# A nanobody against a bacterial EndoU domain

A methionine in a loop of the target, a bacterial EndoU nuclease domain-containing protein, offered its flexible, nonpolar side chain to the starting nanobody. All structures and binding outcomes here came from computation, not experiment.

Target sequence: MGFYQLGKVGLVIFKTPIAAKGVIQLTKKTFGHTFTTHGDNMTNFLLNRAKGSGMVQGQFLNNQKAAQFILDNVSKTLNGAVNIPIPKGFPARIIMPDGTFKAATHIRLVPSGSGVKTAYPLIP

Starting nanobody: QVQLVESGGGLVRTGGSLRLSCAASGSTLSNRPMKWYRQAPGLQREWIATIMSDGYTYYASSVEGRFTGSRENEETVYLYLNNLEPEDTAVYYCEVSIGNGRISYWGQGTQVTVSS

In silico complex, binder last:
Amino acid sequence: MGFYQLGKVGLVIFKTPIAAKGVIQLTKKTFGHTFTTHGDNMTNFLLNRAKGSGMVQGQFLNNQKAAQFILDNVSKTLNGAVNIPIPKGFPARIIMPDGTFKAATHIRLVPSGSGVKTAYPLIP
Amino acid sequence: QVQLVESGGGLVRTGGSLRLSCAASGSTLSNRPMKWYRQAPGLQREWIATIMSDGYTYYASSVEGRFTGSRENEETVYLYLNNLEPEDTAVYYCEVSIGNGRISYWGQGTQVTVSS
């Protein structure tokens, strides 16, 4: 049986969403810029942005696992953005400006009224 | 307008240490990461560290474990260079960006020379 989140932030998906064996829909309403910026197909974009900005960039390496994690934890954003620890081996990484990679240790969730505005892996 | 001034460079022997400083003046720098780069003769400018507003620092793999960044306040950062090697010889620059990286301000740099 699925677990239901009762802490409402005005979003239906916080009450009911079950990512059954089917595919989670990666809509901007629910996930904001999460996957269009930090998704598993965004490697070259994030490499270029890290190099050009001198800022590290978080990347998810499996969008469906990331989406499930976000939905499971979005209730924790009731009072604003949070950094949630992830287990070792979670498919996420940090891209450094020199093009090297590090394992991410957390996922930051930045809430919106309908889910998250963005989410990304980081080392806080 | 932002002005950045690096200082603390000099001549040291292999294995030696230096502390570099970057002082910013001018417009608001609140909550801005400050970054360190270096440029050896004939090479492209290389990112070496990013110091976040809370002091957390990311390092290039070439310097991790030897260099330490720290932040005194919103306007001043340091870079501690330890176990220096001749390959660390370069002009060291600090940089701050605004407008999501559209506009960068650079200092004039401070020379670090590591002799054998």

Numbering runs sequentially along each chain, without an antibody scheme.

That methionine, target M55, lay against binder P33 in CDR1 and T50 and M52 in CDR2. Binder K35 and T50 hydrogen-bonded to the backbone of target S53 and G54, respectively, while binder Y58 rested on target V56 and M96. Each candidate was built from and compared with the working design, the best so far.

## K35R/Y58L/Y59A

Under K35R/Y58L/Y59A, interaction with the target was predicted to be disfavoured. The candidate had no reliable pose. Arginine changed the group bonding to target S53, leucine removed an aromatic ring and its hydrogen bond to the target I123 backbone, and alanine trimmed a CDR2 residue that had grazed target M96. The starting design stayed.

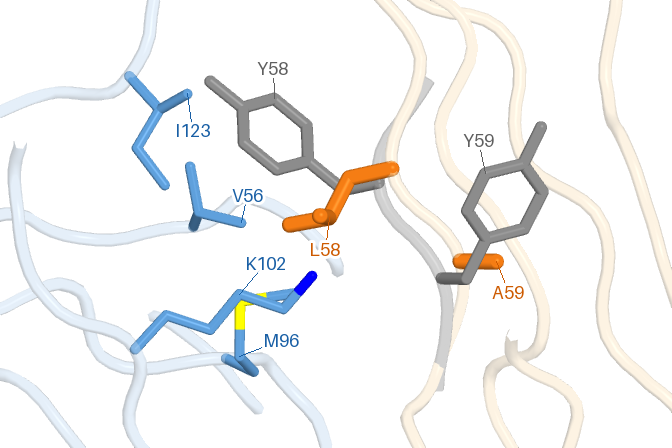
Y58L/Y59A overlaid on the earlier pose near target V56, M96, K102 and I123, with old side chains gray, new ones orange and target residues blue. Only one of the repeated predictions is pictured each time, with dashes for its possible hydrogen bonds; the description keeps to bonds found in a majority of the models.

## T50F/Y56L

Mutant T50F/Y56L showed greatly diminished predicted binding and was dropped. No dependable pose emerged. Phenylalanine lacks the hydroxyl that could bond to target G54 and may have crowded the loop, while leucine replaced a CDR2 ring that had leaned on target I123.

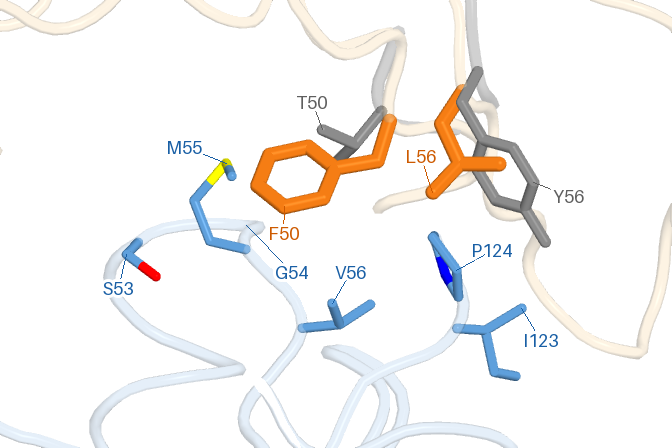
T50F/Y56L overlaid on the earlier pose near target S53, G54, M55, V56, I123 and P124.

## S53A/D54E/Y56P

When the binder carried S53A/D54E/Y56P, its predicted affinity rose sharply, making this the working design. Binder positions 53 and 54 had no stable target contact before or after, and P56 only brushed target I123 and P124, so contacts did not explain the gain. Proline restricts the backbone and may have steadied CDR2, though its contribution was not isolated.

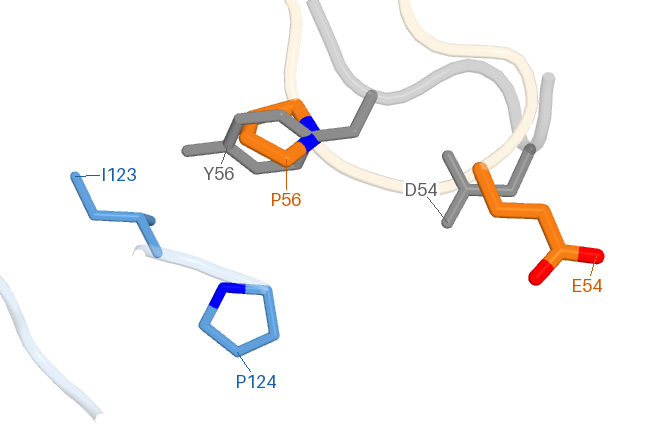
Y56P and D54E near target I123 and P124.

## T50N/P56I

Under T50N/P56I, the modelled interaction was strongly disfavoured, and the candidate was discarded. Its placement was uncertain. Asparagine can donate hydrogen bonds, but its geometry may not have suited the target G54 backbone. Isoleucine also removed the proline's constraint on CDR2.

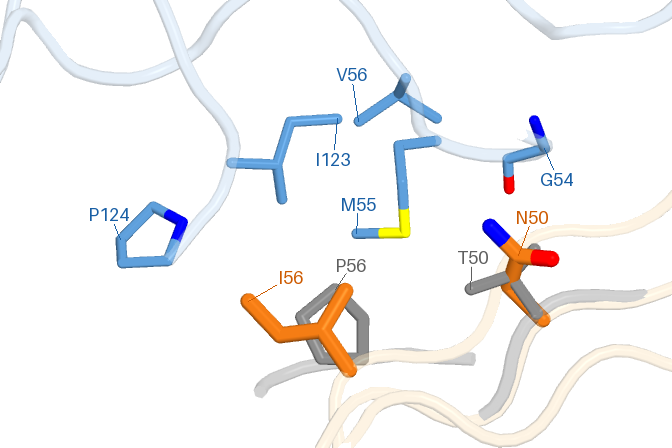
T50N/P56I overlaid on the earlier pose near target G54, M55, V56, I123 and P124.

## T50L/G55Y

Mutant T50L/G55Y lost much of its predicted binding and was set aside. It too lacked a credible pose. Leucine could not supply the side-chain hydrogen bond to target G54, and tyrosine added bulk where a CDR2 glycine had skimmed target P124.

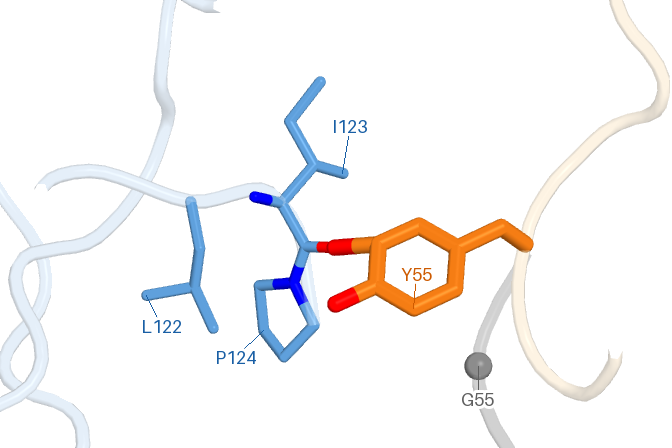
G55Y near target L122, I123 and P124.

## K35Q/Y58W/Y59N

With K35Q/Y58W/Y59N, expected affinity fell steeply, leaving the working design in place. No pose could be trusted. Glutamine is shorter than lysine and uncharged, perhaps a poorer partner for the target S53 backbone. Tryptophan may have been too large against target V56 and M96, and asparagine removed the neighbouring ring.

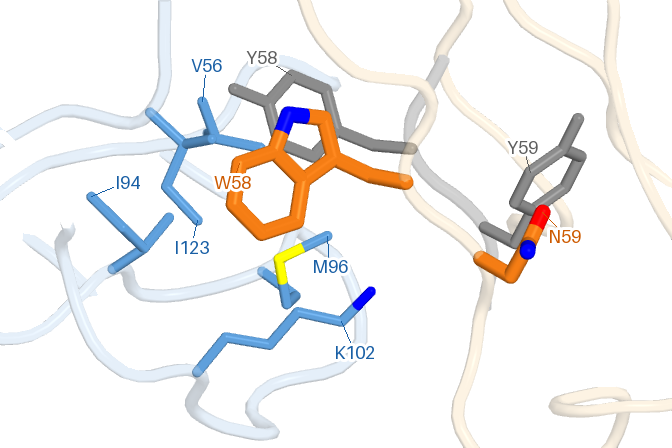
Y58W/Y59N near target V56, I94, M96, K102 and I123.

## P33S/Y58S

Under P33S/Y58S, binding was predicted to be heavily disfavoured, so neither mutation was kept. The pose was unresolved. Small, polar serines replaced the rings that had covered target M55 and the V56/M96 patch, probably leaving too little nonpolar surface to bury.

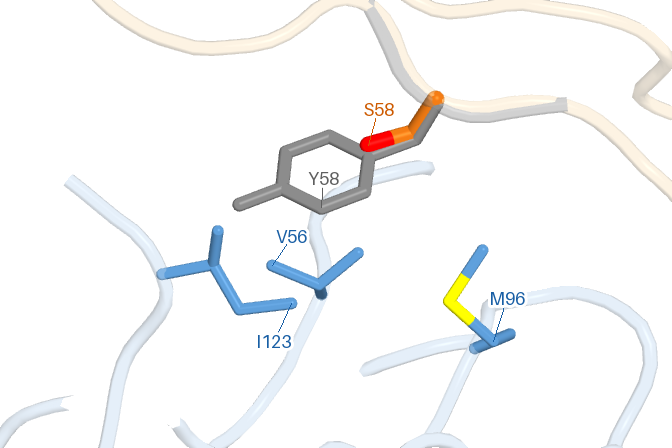
Y58S overlaid on the earlier pose near target V56, M96 and I123.

## P33A/G55Y/Y59F

Mutant P33A/G55Y/Y59F had diminished computed binding and was not retained. A pose survived: binder A33 still met target M55, and binder Y55 and F59 kept the faint contacts of their predecessors. Binder P56 settled against target P124, but binder M52 left target M55, possibly reflecting a shift in CDR2. Since G55Y was compatible with a pose here, T50L became the likelier reason for the earlier loss of one.

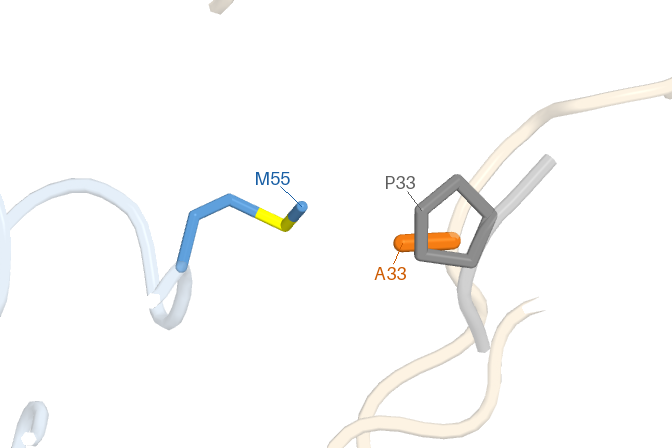
P33A beside target M55.

## K35L/M52L/Y58I

When the binder carried K35L/M52L/Y58I, predicted affinity dropped markedly, and the working design stood. No convincing pose remained. The side chain of L35 could not hydrogen-bond to target S53, while branched residues replaced the methionine against target M55 and the flat ring against target V56 and M96. Nonpolar character alone apparently did not suffice.

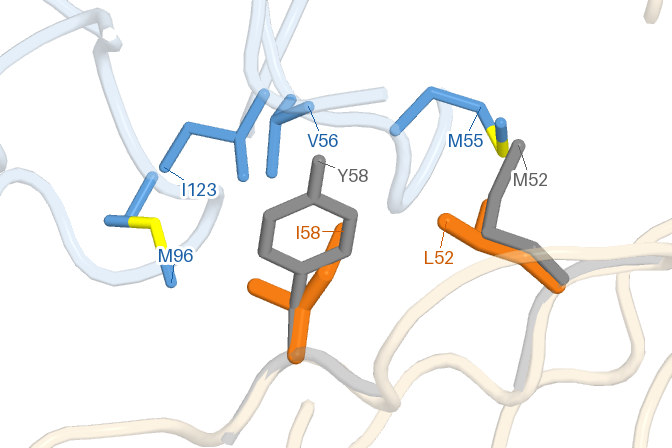
Y58I and M52L overlaid on the earlier pose near target M55, V56, M96 and I123.

## Y58K/Y59F

Under Y58K/Y59F, the computed interaction was strongly disfavoured, and the pair was dropped. The binder could not be placed reliably. Y59F had already appeared in an intact pose, so suspicion fell on lysine, whose charge would be costly to bury against target V56 and M96.

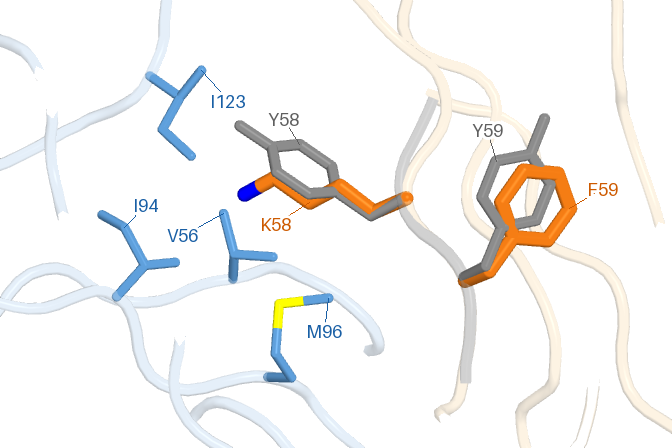
Y58K/Y59F overlaid on the earlier pose near target V56, I94, M96 and I123.

## N31G/Y58F/N100R

Mutant N31G/Y58F/N100R showed enhanced predicted binding and became the working design. Binder F58 gave up the hydrogen bond to target I123 but lay against V56, M96 and I123, suggesting that the ring mattered more than the hydroxyl. Binder P56 also gained contact with target P124. Binder positions 31 (CDR1) and 100 (CDR3) formed no lasting contacts in either version, though indirect contributions remained possible.

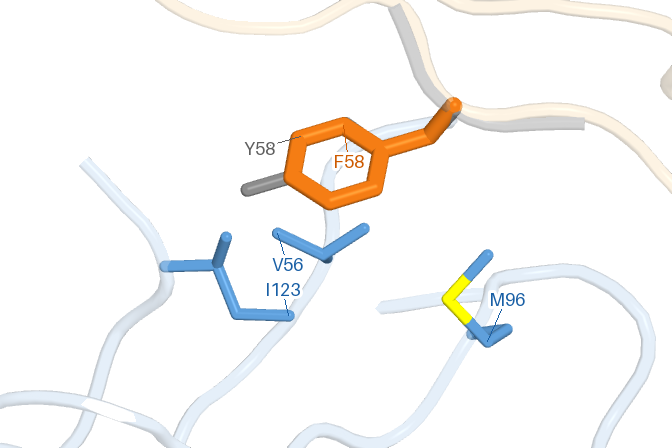
Y58F beside target V56, M96 and I123.

## P33I/F58H/Y59I

With P33I/F58H/Y59I, expected affinity fell a long way, and the candidate was rejected. Its pose was unreliable. Histidine kept a ring at binder position 58, but a smaller, polar one, plausibly ill suited to the nonpolar patch. The isoleucines introduced branching beside target M55 and M96.

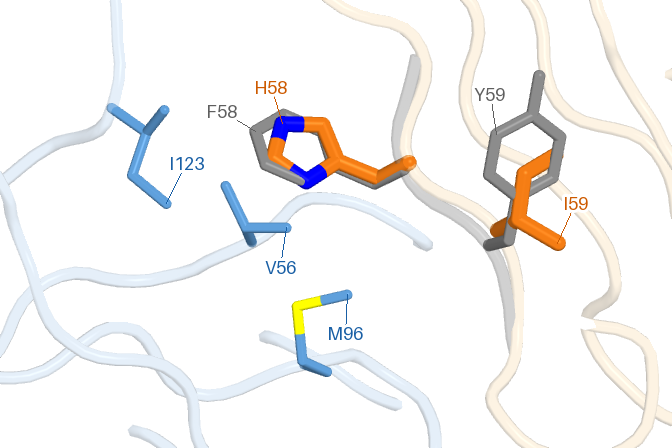
F58H/Y59I overlaid on the earlier pose near target V56, M96 and I123.

## P33T/G55Q/F58I

Under P33T/G55Q/F58I, interaction was predicted to be severely disfavoured, so the working design remained. Again no firm pose emerged. Threonine brought polarity toward target M55, glutamine added a side chain near target P124, and isoleucine removed the aromatic face. Their separate effects were unknown.

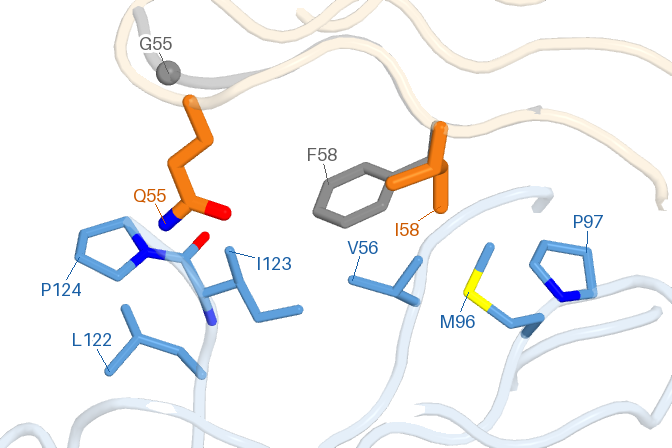
F58I and G55Q overlaid on the earlier pose near target V56, M96, P97, L122, I123 and P124.

## M52Q/G99R

Mutant M52Q/G99R improved in modelled binding and was adopted as the working design. Binder Q52 relinquished the contact with target M55, and CDR3 position 99 had no persistent target contact as either glycine or arginine. The contacts left the gain unexplained, but suggested that binder M52 was dispensable.

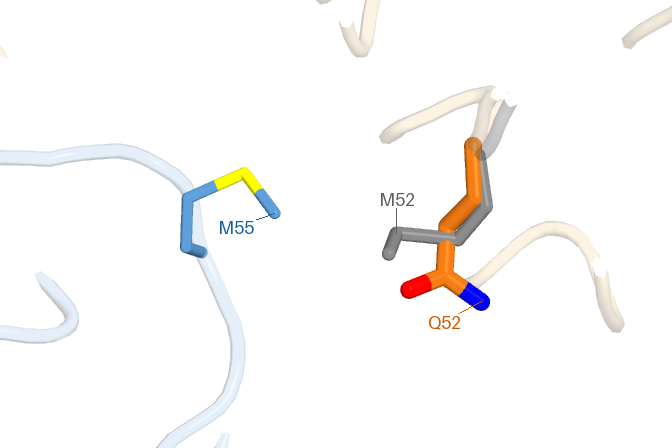
M52Q near target M55.

## Q52M/P56V/F58Y

When the binder carried Q52M/P56V/F58Y, predicted affinity fell substantially, and none of these mutations was kept. Yet binder M52 regained target M55, and Y58 recovered its hydrogen bond to target I123. Binder V56 only grazed target P124, whereas proline had also brushed I123. Losing proline's rigidity may have outweighed the restored contacts.

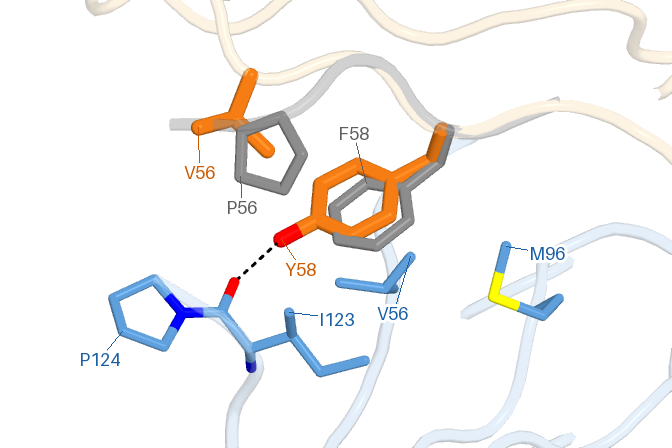
F58Y and P56V near target V56, M96, I123 and P124.

## G31N/P56H/F58Y

Under G31N/P56H/F58Y, the predicted interaction was strongly disfavoured, leaving the working design unchanged. Binder N31 made no stable contact, H56 just reached target I123, and Y58 again bonded to that residue's backbone. Like the preceding candidate, this one both removed P56 and restored Y58, so either change could have been responsible.

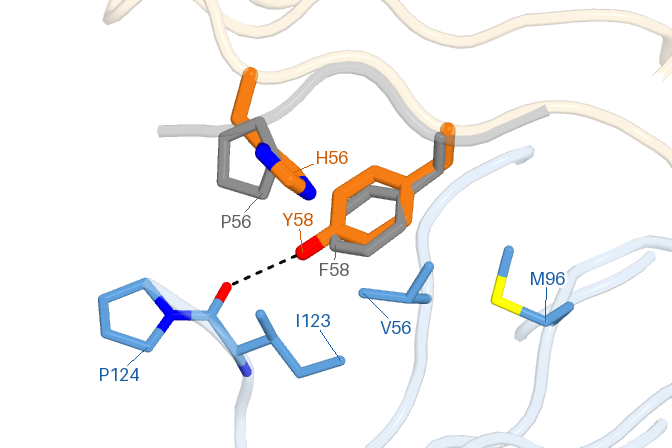
F58Y and P56H near target V56, M96, I123 and P124.

## The final design

The best design overall came from the M52Q/G99R candidate and carried N31G/M52Q/S53A/D54E/Y56P/Y58F/G99R/N100R. Its predicted binding was far better than at the start, and its interface was modelled with confidence.

Final nanobody: QVQLVESGGGLVRTGGSLRLSCAASGSTLSGRPMKWYRQAPGLQREWIATIQAEGPTFYASSVEGRFTGSRENEETVYLYLNNLEPEDTAVYYCEVSIRRGRISYWGQGTQVTVSS

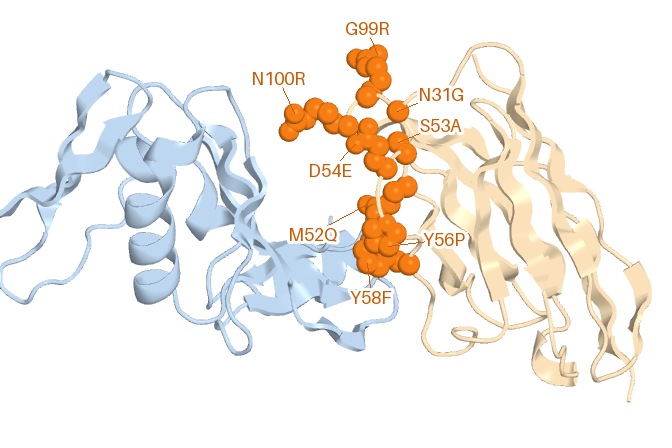
The final complex, with the target pale blue, the binder pale orange and side chains that differ from the start as orange spheres.

## What this target wants from a binder

The predictions favoured a nonpolar aromatic ring at binder position 58, against target V56, M96 and I123. Phenylalanine served in the best design, and tyrosine also supported a pose. Along the target's S53 to M55 stretch, they favoured K35 and the compact T50 as backbone hydrogen-bond partners, with P33 against the methionine. They also favoured designs with proline at binder position 56, despite its light contact.

The framework supplied the rest: binder W47 lay on target P97 and D98, A60 touched D98, S61 hydrogen-bonded to D98, and E64 formed a salt bridge with target K102. These positions were never varied.

The models argued against replacing K35, T50 or P56, and against aliphatic, small polar, charged, histidine or tryptophan side chains at position 58. Because mutations always came in groups, these preferences remained inferences. Restoring contacts at binder positions 52 and 58 did not guarantee better predicted binding.